Fitting a minibinder to Flowering locus T

A tyrosine in a surface loop is the landmark of this site on Flowering locus T from Papaver, with a tryptophan further along the loop and a partly acidic helix nearby.

Target sequence: MPRPQRDPLVVGRIIGDVLDPFKKSIEIGIAYTSRNITSGCELKPSAVVDHPRVEIGGDDMRTFYTLVMVDPDAPSPSDPSLREYLHWLVTDIPGTTGATYGHEIVTYEAPKPTVGIHRYVFVLFRQLGRQTVYAPGWRQNFNTRDFAEIHNLGLPVAAVYFNCQRENGSGGRRT

Starting binder sequence: KIHKKIEELEEPLKKVKFKLKKLKKNGKNGKKFQYLLKLYQELKKKLKELKYQEKREEEKEKKKKQ

Predicted starting complex, target first:
């Protein structure tokens, strides 16, 4: 018998630090280059300066989705006093489409980690219908669970994350 | 419709207010409380703006029918 598949969201502690357990029901593609990221991969800050291309699965354009991008490790994983830092929030994304077809509530802010390896988590929620979402003009101390509860988003339908750390071209970093 | 947007804000406002009350009672650190307080203020502001817009649209519609 093959070994049970490990959930990278559990291994990476995304389940726990950001989300409760959920059942994935929608495919999500997040691509900063020509290929979609896989959970737990590492990307350099220079590769994530601009927002990624987003592809949302499903087969019904009348269903709308909310995409959230957060950093639970800000300002550092050893002392994440800004947990969670909100990097991107897009609502009213039609199924089978991408983030450019939605309503950007909080503009994309590029990951710029300074200390340690940070997790950058994309979470997708299904909306009950079109809805008005308002967010304050600051990003620190966002709580993904509370946001979902406040806006009746239920459990996530998909999530994916990547790891990112400071590029250290002058600091004598060994590789 | 403006009226629909107003209705959509009422439930989130109640939920944020309830969370603020619980945090204040429990003496938790200040960060989550400050976030939710600012969110509450923004939602209240948007609700006031929408109610003003609704009143203006109702007044315009009344004049057109007369």
């Amino acid at each position: 018998m093959p070994r049970p598949q490990r959930d990278p969201l559990v291994v990476g502690r995304i389940i726990g630090d950001v989300l409760d357990p959920f059942k994935k029901s929608i495919e999500i593609g997040i691509a900063y280059t020509s290929r979609n990221i896989t959970s737990g991969c590492e990307l350099k800050p220079s590769a994530v300066v601009d927002h990624p291309r987003v592809e949302i699965g499903g087969d019904d354009m009348r269903t709308f989705y909310t995409l959230v991008m957060v950093d639970p490790d800000a300002p550092s994983p050893s002392d994440p006093s800004l947990r969670e830092y909100l990097h991107w929030l897009v609502t009213d994304i039609p199924g089978t489409t991408g983030a450019t077809y939605g309503h950007e509530i909080v503009t994309y802010e590029a990951p710029k980690p300074t200390v340690g390896i940070h997790r950058y988590v994309f979470v997708l929620f299904r909306q009950l219908g079109r809805q008005t979402v308002y967010a304050p003009g600051w990003r620190q101390n966002f709580n993904t669970r509370d946001f979902a509860e406040i806006h009746n988003l239920g459990l996530p339908v998909a999530a994916v994350y990547f790891n990112c750390q400071r590029e250290n071209g002058s600091g004598g970093r060994r590789t | 419709k403006i009226h629909k947007k107003i209705e959509e804000l009422e439930e989130p406002l109640k939920k944020v207010k309830f969370k603020l009350k619980k945090l204040k009672k429990n003496g938790k650190n200040g960060k989550k409380f400050q976030y939710l307080l600012k969110l509450y203020q923004e939602l209240k502001k948007k609700l006031k703006e929408l109610k003003y817009q609704e009143k203006r649209e109702e007044e315009k519609e009344k004049k057109k029918k007369q």

The structures and every gain or loss in binding described here come from computation, and no measurement has confirmed them.

The binder has 66 residues, so all higher numbers below belong to the target. At the start, its two helices place Leu9, Leu43 and Lys46 against target Tyr134, Tyr35 and Lys38 against Trp138, and Lys15 and Val16 against Ile150. Each round alters the incumbent, the best design so far.

Round 1. What does Val16Ile + Lys31Leu + Leu36Trp do to the starting design?

Prediction: Binding is expected to weaken, so the changes are dropped. Originally Val16 rests on target Ile150, Leu36 grazes it, and Lys31 meets Asn141 and hydrogen-bonds to the Ser81 backbone. The variant cannot be placed reliably, so crowding around Ile150 is only a possible explanation.

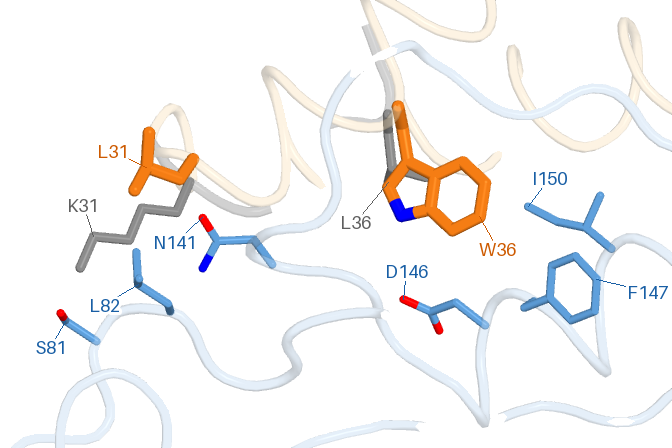
Leu36Trp and Lys31Leu near target Ser81, Asn141 and Ile150, with old side chains gray, new ones orange and target residues blue. Here and below, any dashes link polar atoms that lie close in one sampled model; the discussion ignores those that don't recur across predictions.

Round 2. How does Leu39Tyr, on the second helix, fare?

Prediction: It is predicted to strengthen binding greatly, and becomes the incumbent. Leucine only brushes target Tyr134, Trp138 and Ile150. Tyrosine lies against Pro136 and Trp138 and hydrogen-bonds to His151 and the Tyr134 backbone, while binder Glu42 gains a hydrogen bond to the Gly137 backbone. A ring with a polar tip appears to fill an underused space between loop and helix.

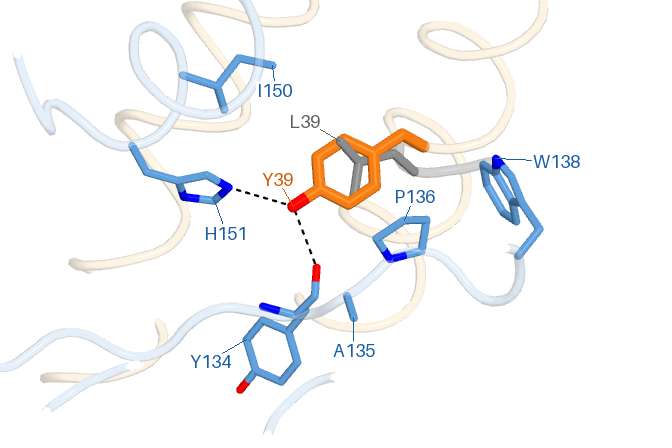
Leu39Tyr among target Tyr134, Pro136, Trp138 and His151.

Round 3. What follows from Lys19Arg, on the first helix?

Prediction: The change is predicted to be damaging, and lysine stays. Both residues form salt bridges with target Asp146 and Glu149, but arginine lacks lysine's packing against those residues and Ile150. Since charge is preserved, a poorer fit of the broader side chain may be responsible.

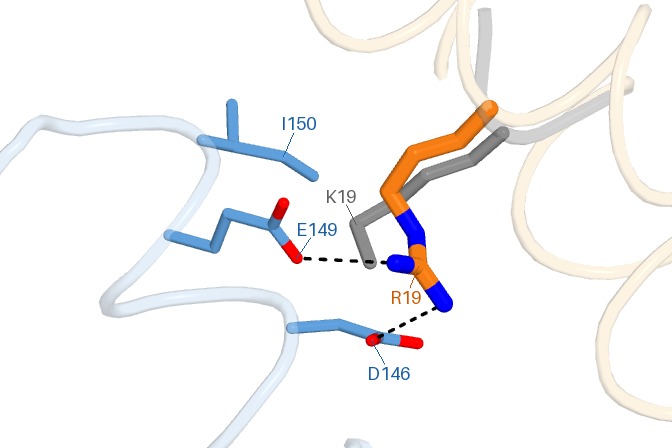
Lys19Arg beside target Asp146, Glu149 and Ile150.

Round 4. What is the effect of Lys15Val + Lys32Arg?

Prediction: The pair is predicted to be advantageous and is carried forward. Lys15 touches target Ile150 and hydrogen-bonds to Asn152 and the Glu149 backbone; valine gives up those bonds and sits against Glu149 and Ile150. Arg32 retains the salt bridge to Asp146. Compact nonpolar packing may be worth more than exposed hydrogen bonds, though neither change is tested alone.

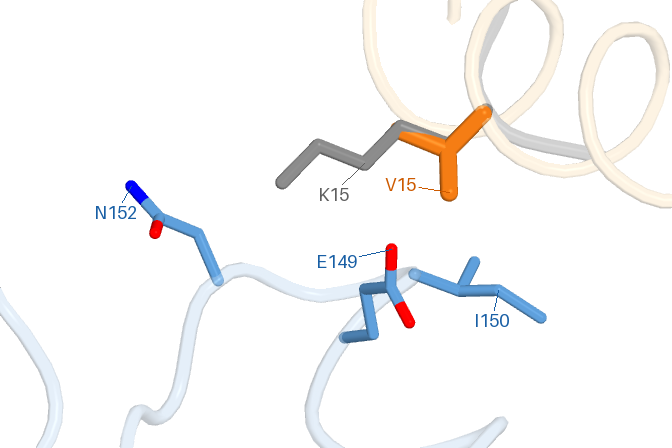
Lys15Val with target Glu149, Ile150 and Asn152.

Round 5. How does binding respond to Phe18Arg?

Prediction: The change is computed to be tolerated, without gain, and is not kept. Phenylalanine at this first-helix position has no lasting target contact, and arginine only skims Glu149, probably too loosely for the opposite charges to matter.

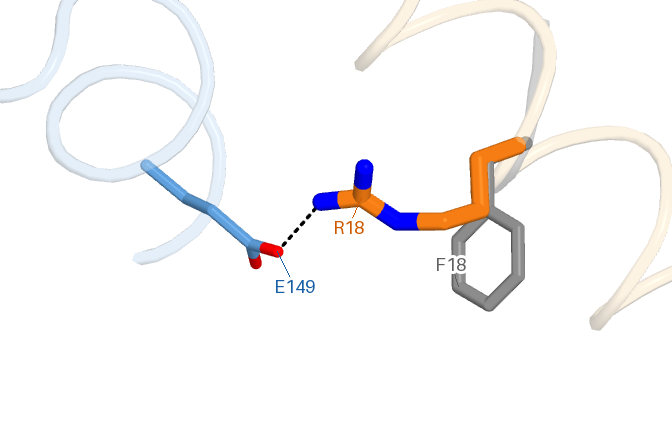
Phe18Arg and target Glu149.

Round 6. What happens with Tyr35Ile + Lys46Met?

Prediction: Modelled binding weakens, and the incumbent stands. Tyr35 spreads across target Pro136, Trp138, Asn141 and Phe142, whereas isoleucine reaches only Asn141. Met46 still meets Tyr134, although binder Leu43 no longer does. Loss of the broad aromatic face is the likelier cause.

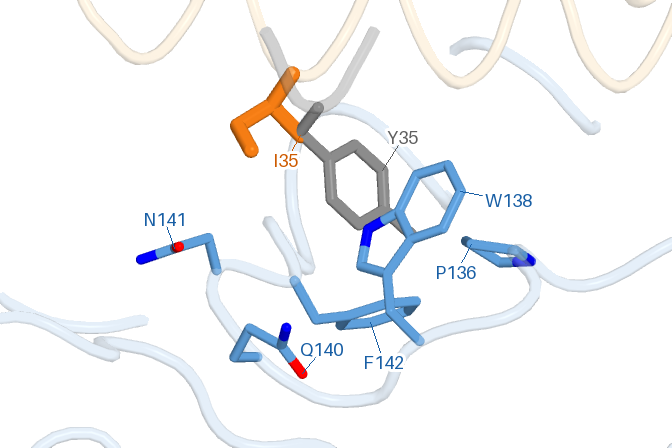
Tyr35Ile near target Pro136, Trp138, Asn141 and Phe142.

Round 7. What does Lys46Ile do by itself?

Prediction: It is predicted to be tolerated, leaving the incumbent unchanged. Isoleucine leans on target Tyr134 as lysine does, while binder Leu43 loses that contact. Position 46 seems not to need a charge, which also points toward Tyr35Ile as the liability in round 6.

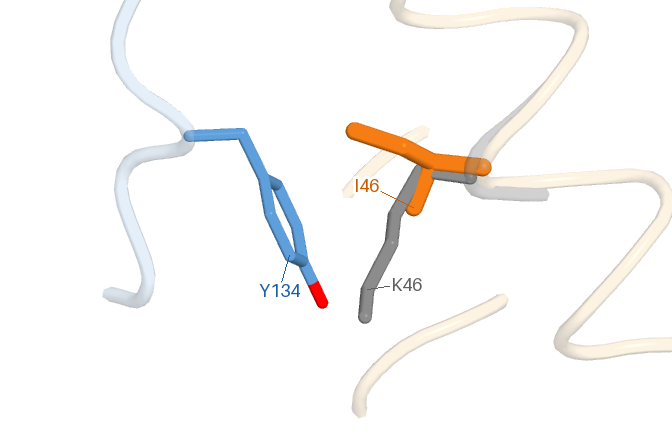
Lys46Ile beside target Tyr134.

Round 8. How does Glu42Phe, on the second helix, compare?

Prediction: Computed binding stays about level, and the change is set aside. Glutamate touches target Pro136 and hydrogen-bonds to the Gly137 backbone; phenylalanine instead covers Tyr134, Ala135 and Pro136. Meanwhile binder Tyr39 loses its packing on Trp138, and Leu43 on Tyr134, so gains and losses may cancel.

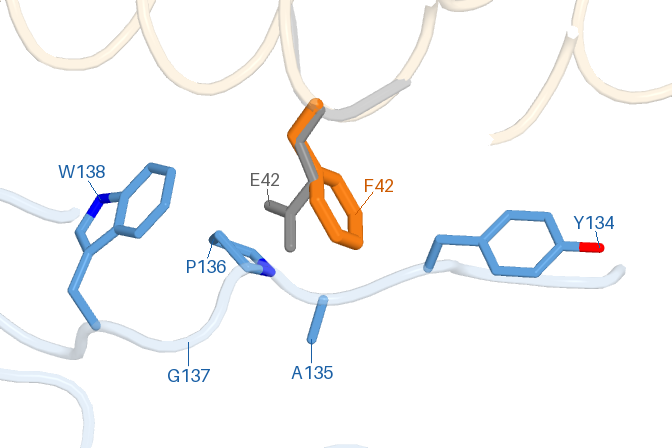
Glu42Phe along the target loop from Tyr134 to Trp138.

Round 9. What comes of Lys31Thr + Tyr35Leu + Tyr39Phe?

Prediction: The set is predicted to be severely damaging and is discarded. Phe39 still lies on the loop but, lacking a hydroxyl, loses the hydrogen bonds to target His151 and the Tyr134 backbone. Leu35 keeps Trp138 and Asn141 but gives up Pro136 and Phe142, and Thr31 loses the bond to Ser81. Lost hydrogen bonds and reduced packing plausibly both contribute.

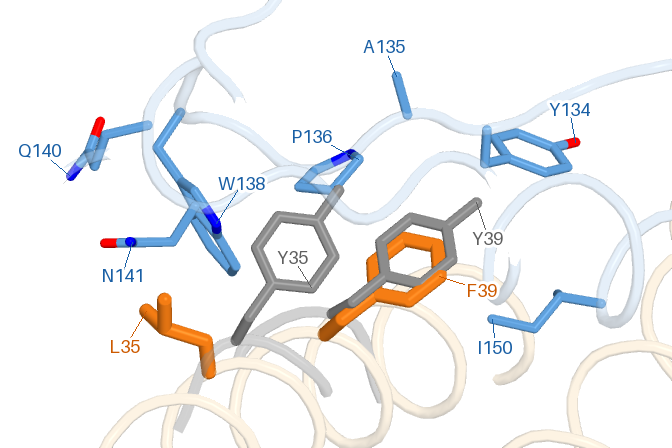
Tyr39Phe and Tyr35Leu with target Tyr134, Pro136, Trp138 and Asn141.

Round 10. Where does Leu36Phe + Leu43Ala + Leu50Ala lead?

Prediction: Binding is expected to weaken sharply, so these second-helix leucines stay. Leu43 rests on target Tyr134, Leu50 grazes it, and Leu36 lightly meets Asp146 and Ile150. No dependable arrangement emerges for the variant, so its contacts cannot explain the loss. Added bulk at 36, as in round 1, or lost support from the trimmed leucines could matter.

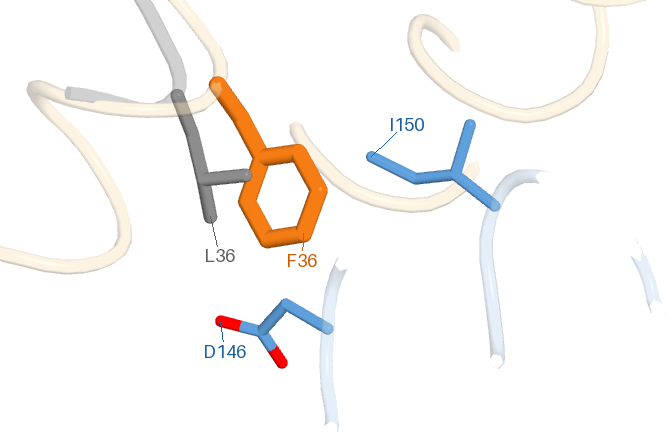
Leu36Phe near target Asp146 and Ile150.

Round 11. What results from Lys5Ala + Pro12Tyr + Glu42Met?

Prediction: Together they are predicted to strengthen binding, and all enter the incumbent. Pro12 scarcely reaches target Ile150 and His151; tyrosine nestles against both and Tyr134, and hydrogen-bonds to Gln131 and the Thr132 backbone. Met42 trades the Gly137 bond for packing from Tyr134 to Pro136, and Ala5 drops a faint contact with Tyr134. Tyr12 looks like the main contributor, and removing proline may steady the first helix, but the credit cannot be separated.

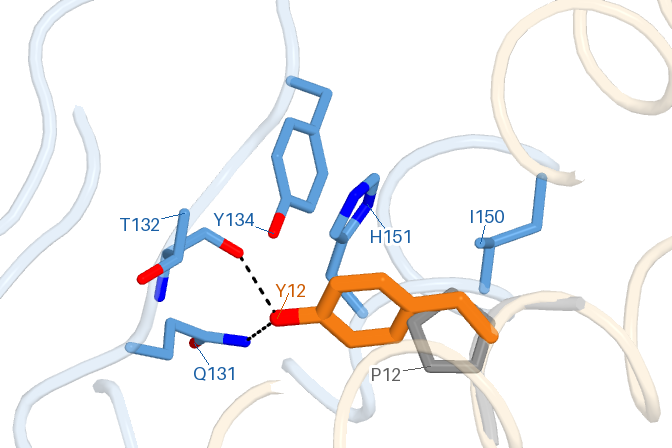
Pro12Tyr among target Gln131, Thr132, Tyr134, Ile150 and His151.

Round 12. How does Leu9Thr + Tyr35Asn + Lys46Ile turn out?

Prediction: It is predicted to be strongly damaging and is not adopted. Positions 9 and 46 both lose target Tyr134, as does binder Met42. Asn35 leaves Trp138, Asn141 and Phe142 and merely brushes Asp146. Since Lys46Ile is tolerated in round 7, the small polar replacements at 9 and 35 are the likelier causes.

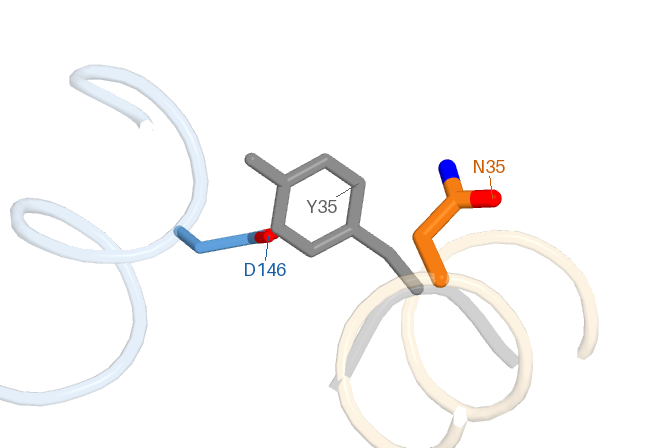
Tyr35Asn near target Asp146, with the old binder overlaid on the new pose.

Round 13. What does Lys19Ile do?

Prediction: It is modelled as tolerated, with no advantage, so lysine remains. Isoleucine keeps contact with target Glu149 but forfeits the salt bridges to it and Asp146, while binder Leu36 settles against Asp146. Those bridges appear dispensable here, perhaps because water competes for them. Alongside round 3, this suggests that fit matters more than charge at 19.

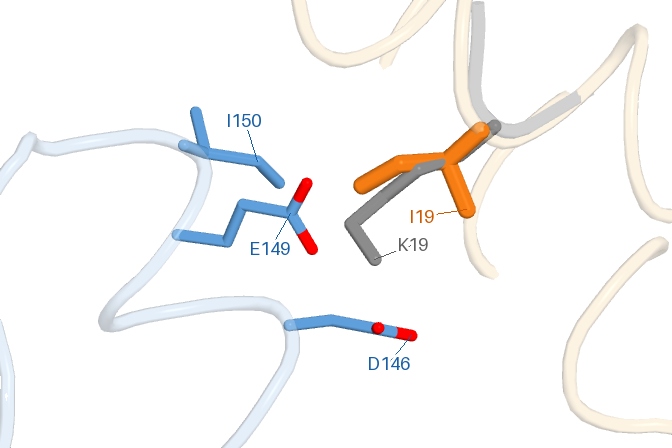
Lys19Ile beside target Asp146, Glu149 and Ile150.

Round 14. What is the outcome of Glu8Ala + Tyr35Arg + Lys38Leu?

Prediction: Computed binding weakens greatly, and the incumbent holds. Before the changes, Glu8 touches target Gln131 and hydrogen-bonds to the Thr132 backbone, while Tyr35 and Lys38 lie against Trp138. The variant's placement is too uncertain to read new contacts. Losing Tyr35 fits the earlier pattern, though the other changes may share the blame.

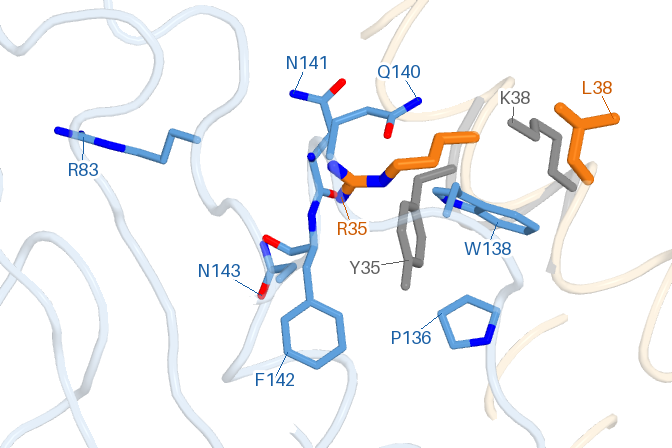
Tyr35Arg and Lys38Leu near target Trp138, Asn141 and Phe142, with the variant overlaid on the earlier design's pose.

Round 15. How does Lys31Pro affect binding?

Prediction: It is predicted to be neutral and is not retained. Proline keeps the contact with target Asn141 but loses the hydrogen bond to the Ser81 backbone, which therefore seems to add little. Position 31 lies near the start of the second helix, where proline is generally easier to accommodate.

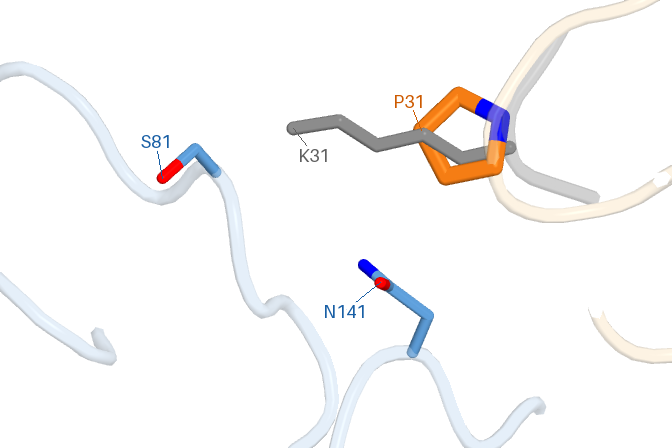
Lys31Pro with target Ser81 and Asn141.

The best design overall is the one from round 11, carrying Lys5Ala + Pro12Tyr + Lys15Val + Lys32Arg + Leu39Tyr + Glu42Met. It is predicted to bind far better than the start, with a confidently modelled interface.

Final binder sequence: KIHKAIEELEEYLKVVKFKLKKLKKNGKNGKRFQYLLKYYQMLKKKLKELKYQEKREEEKEKKKKQ

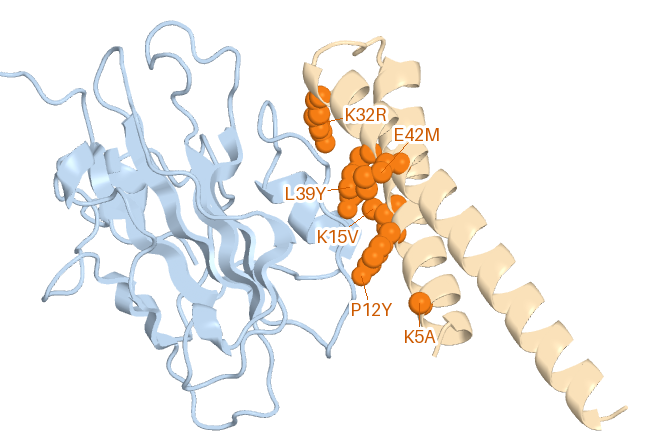
The final complex, with the target pale blue, the binder pale orange and side chains that differ from the start as orange spheres.

For this target, the predictions favor aromatic side chains that combine broad packing with well-placed hydrogen bonds. The clearest case is binder Tyr39, linking the target's Tyr134 backbone to His151. Tyr12 spans the same loop and helix, and Tyr35 covers Trp138, Asn141 and Phe142, although evidence for both comes from combined changes. Around them, the favored design sets nonpolar Leu9, Met42 and Leu43 on target Tyr134, compact valines at 15 and 16 on Ile150, and a positive residue at 32 opposite Asp146.

Binder positions 18, 19, 31, 42 and 46 each accept a quite different side chain with little predicted effect. The predictions discourage arginine at 19, and combinations that replace Tyr35, remove the Tyr39 hydroxyl, put a large ring at 36 or shrink the leucines around target Tyr134.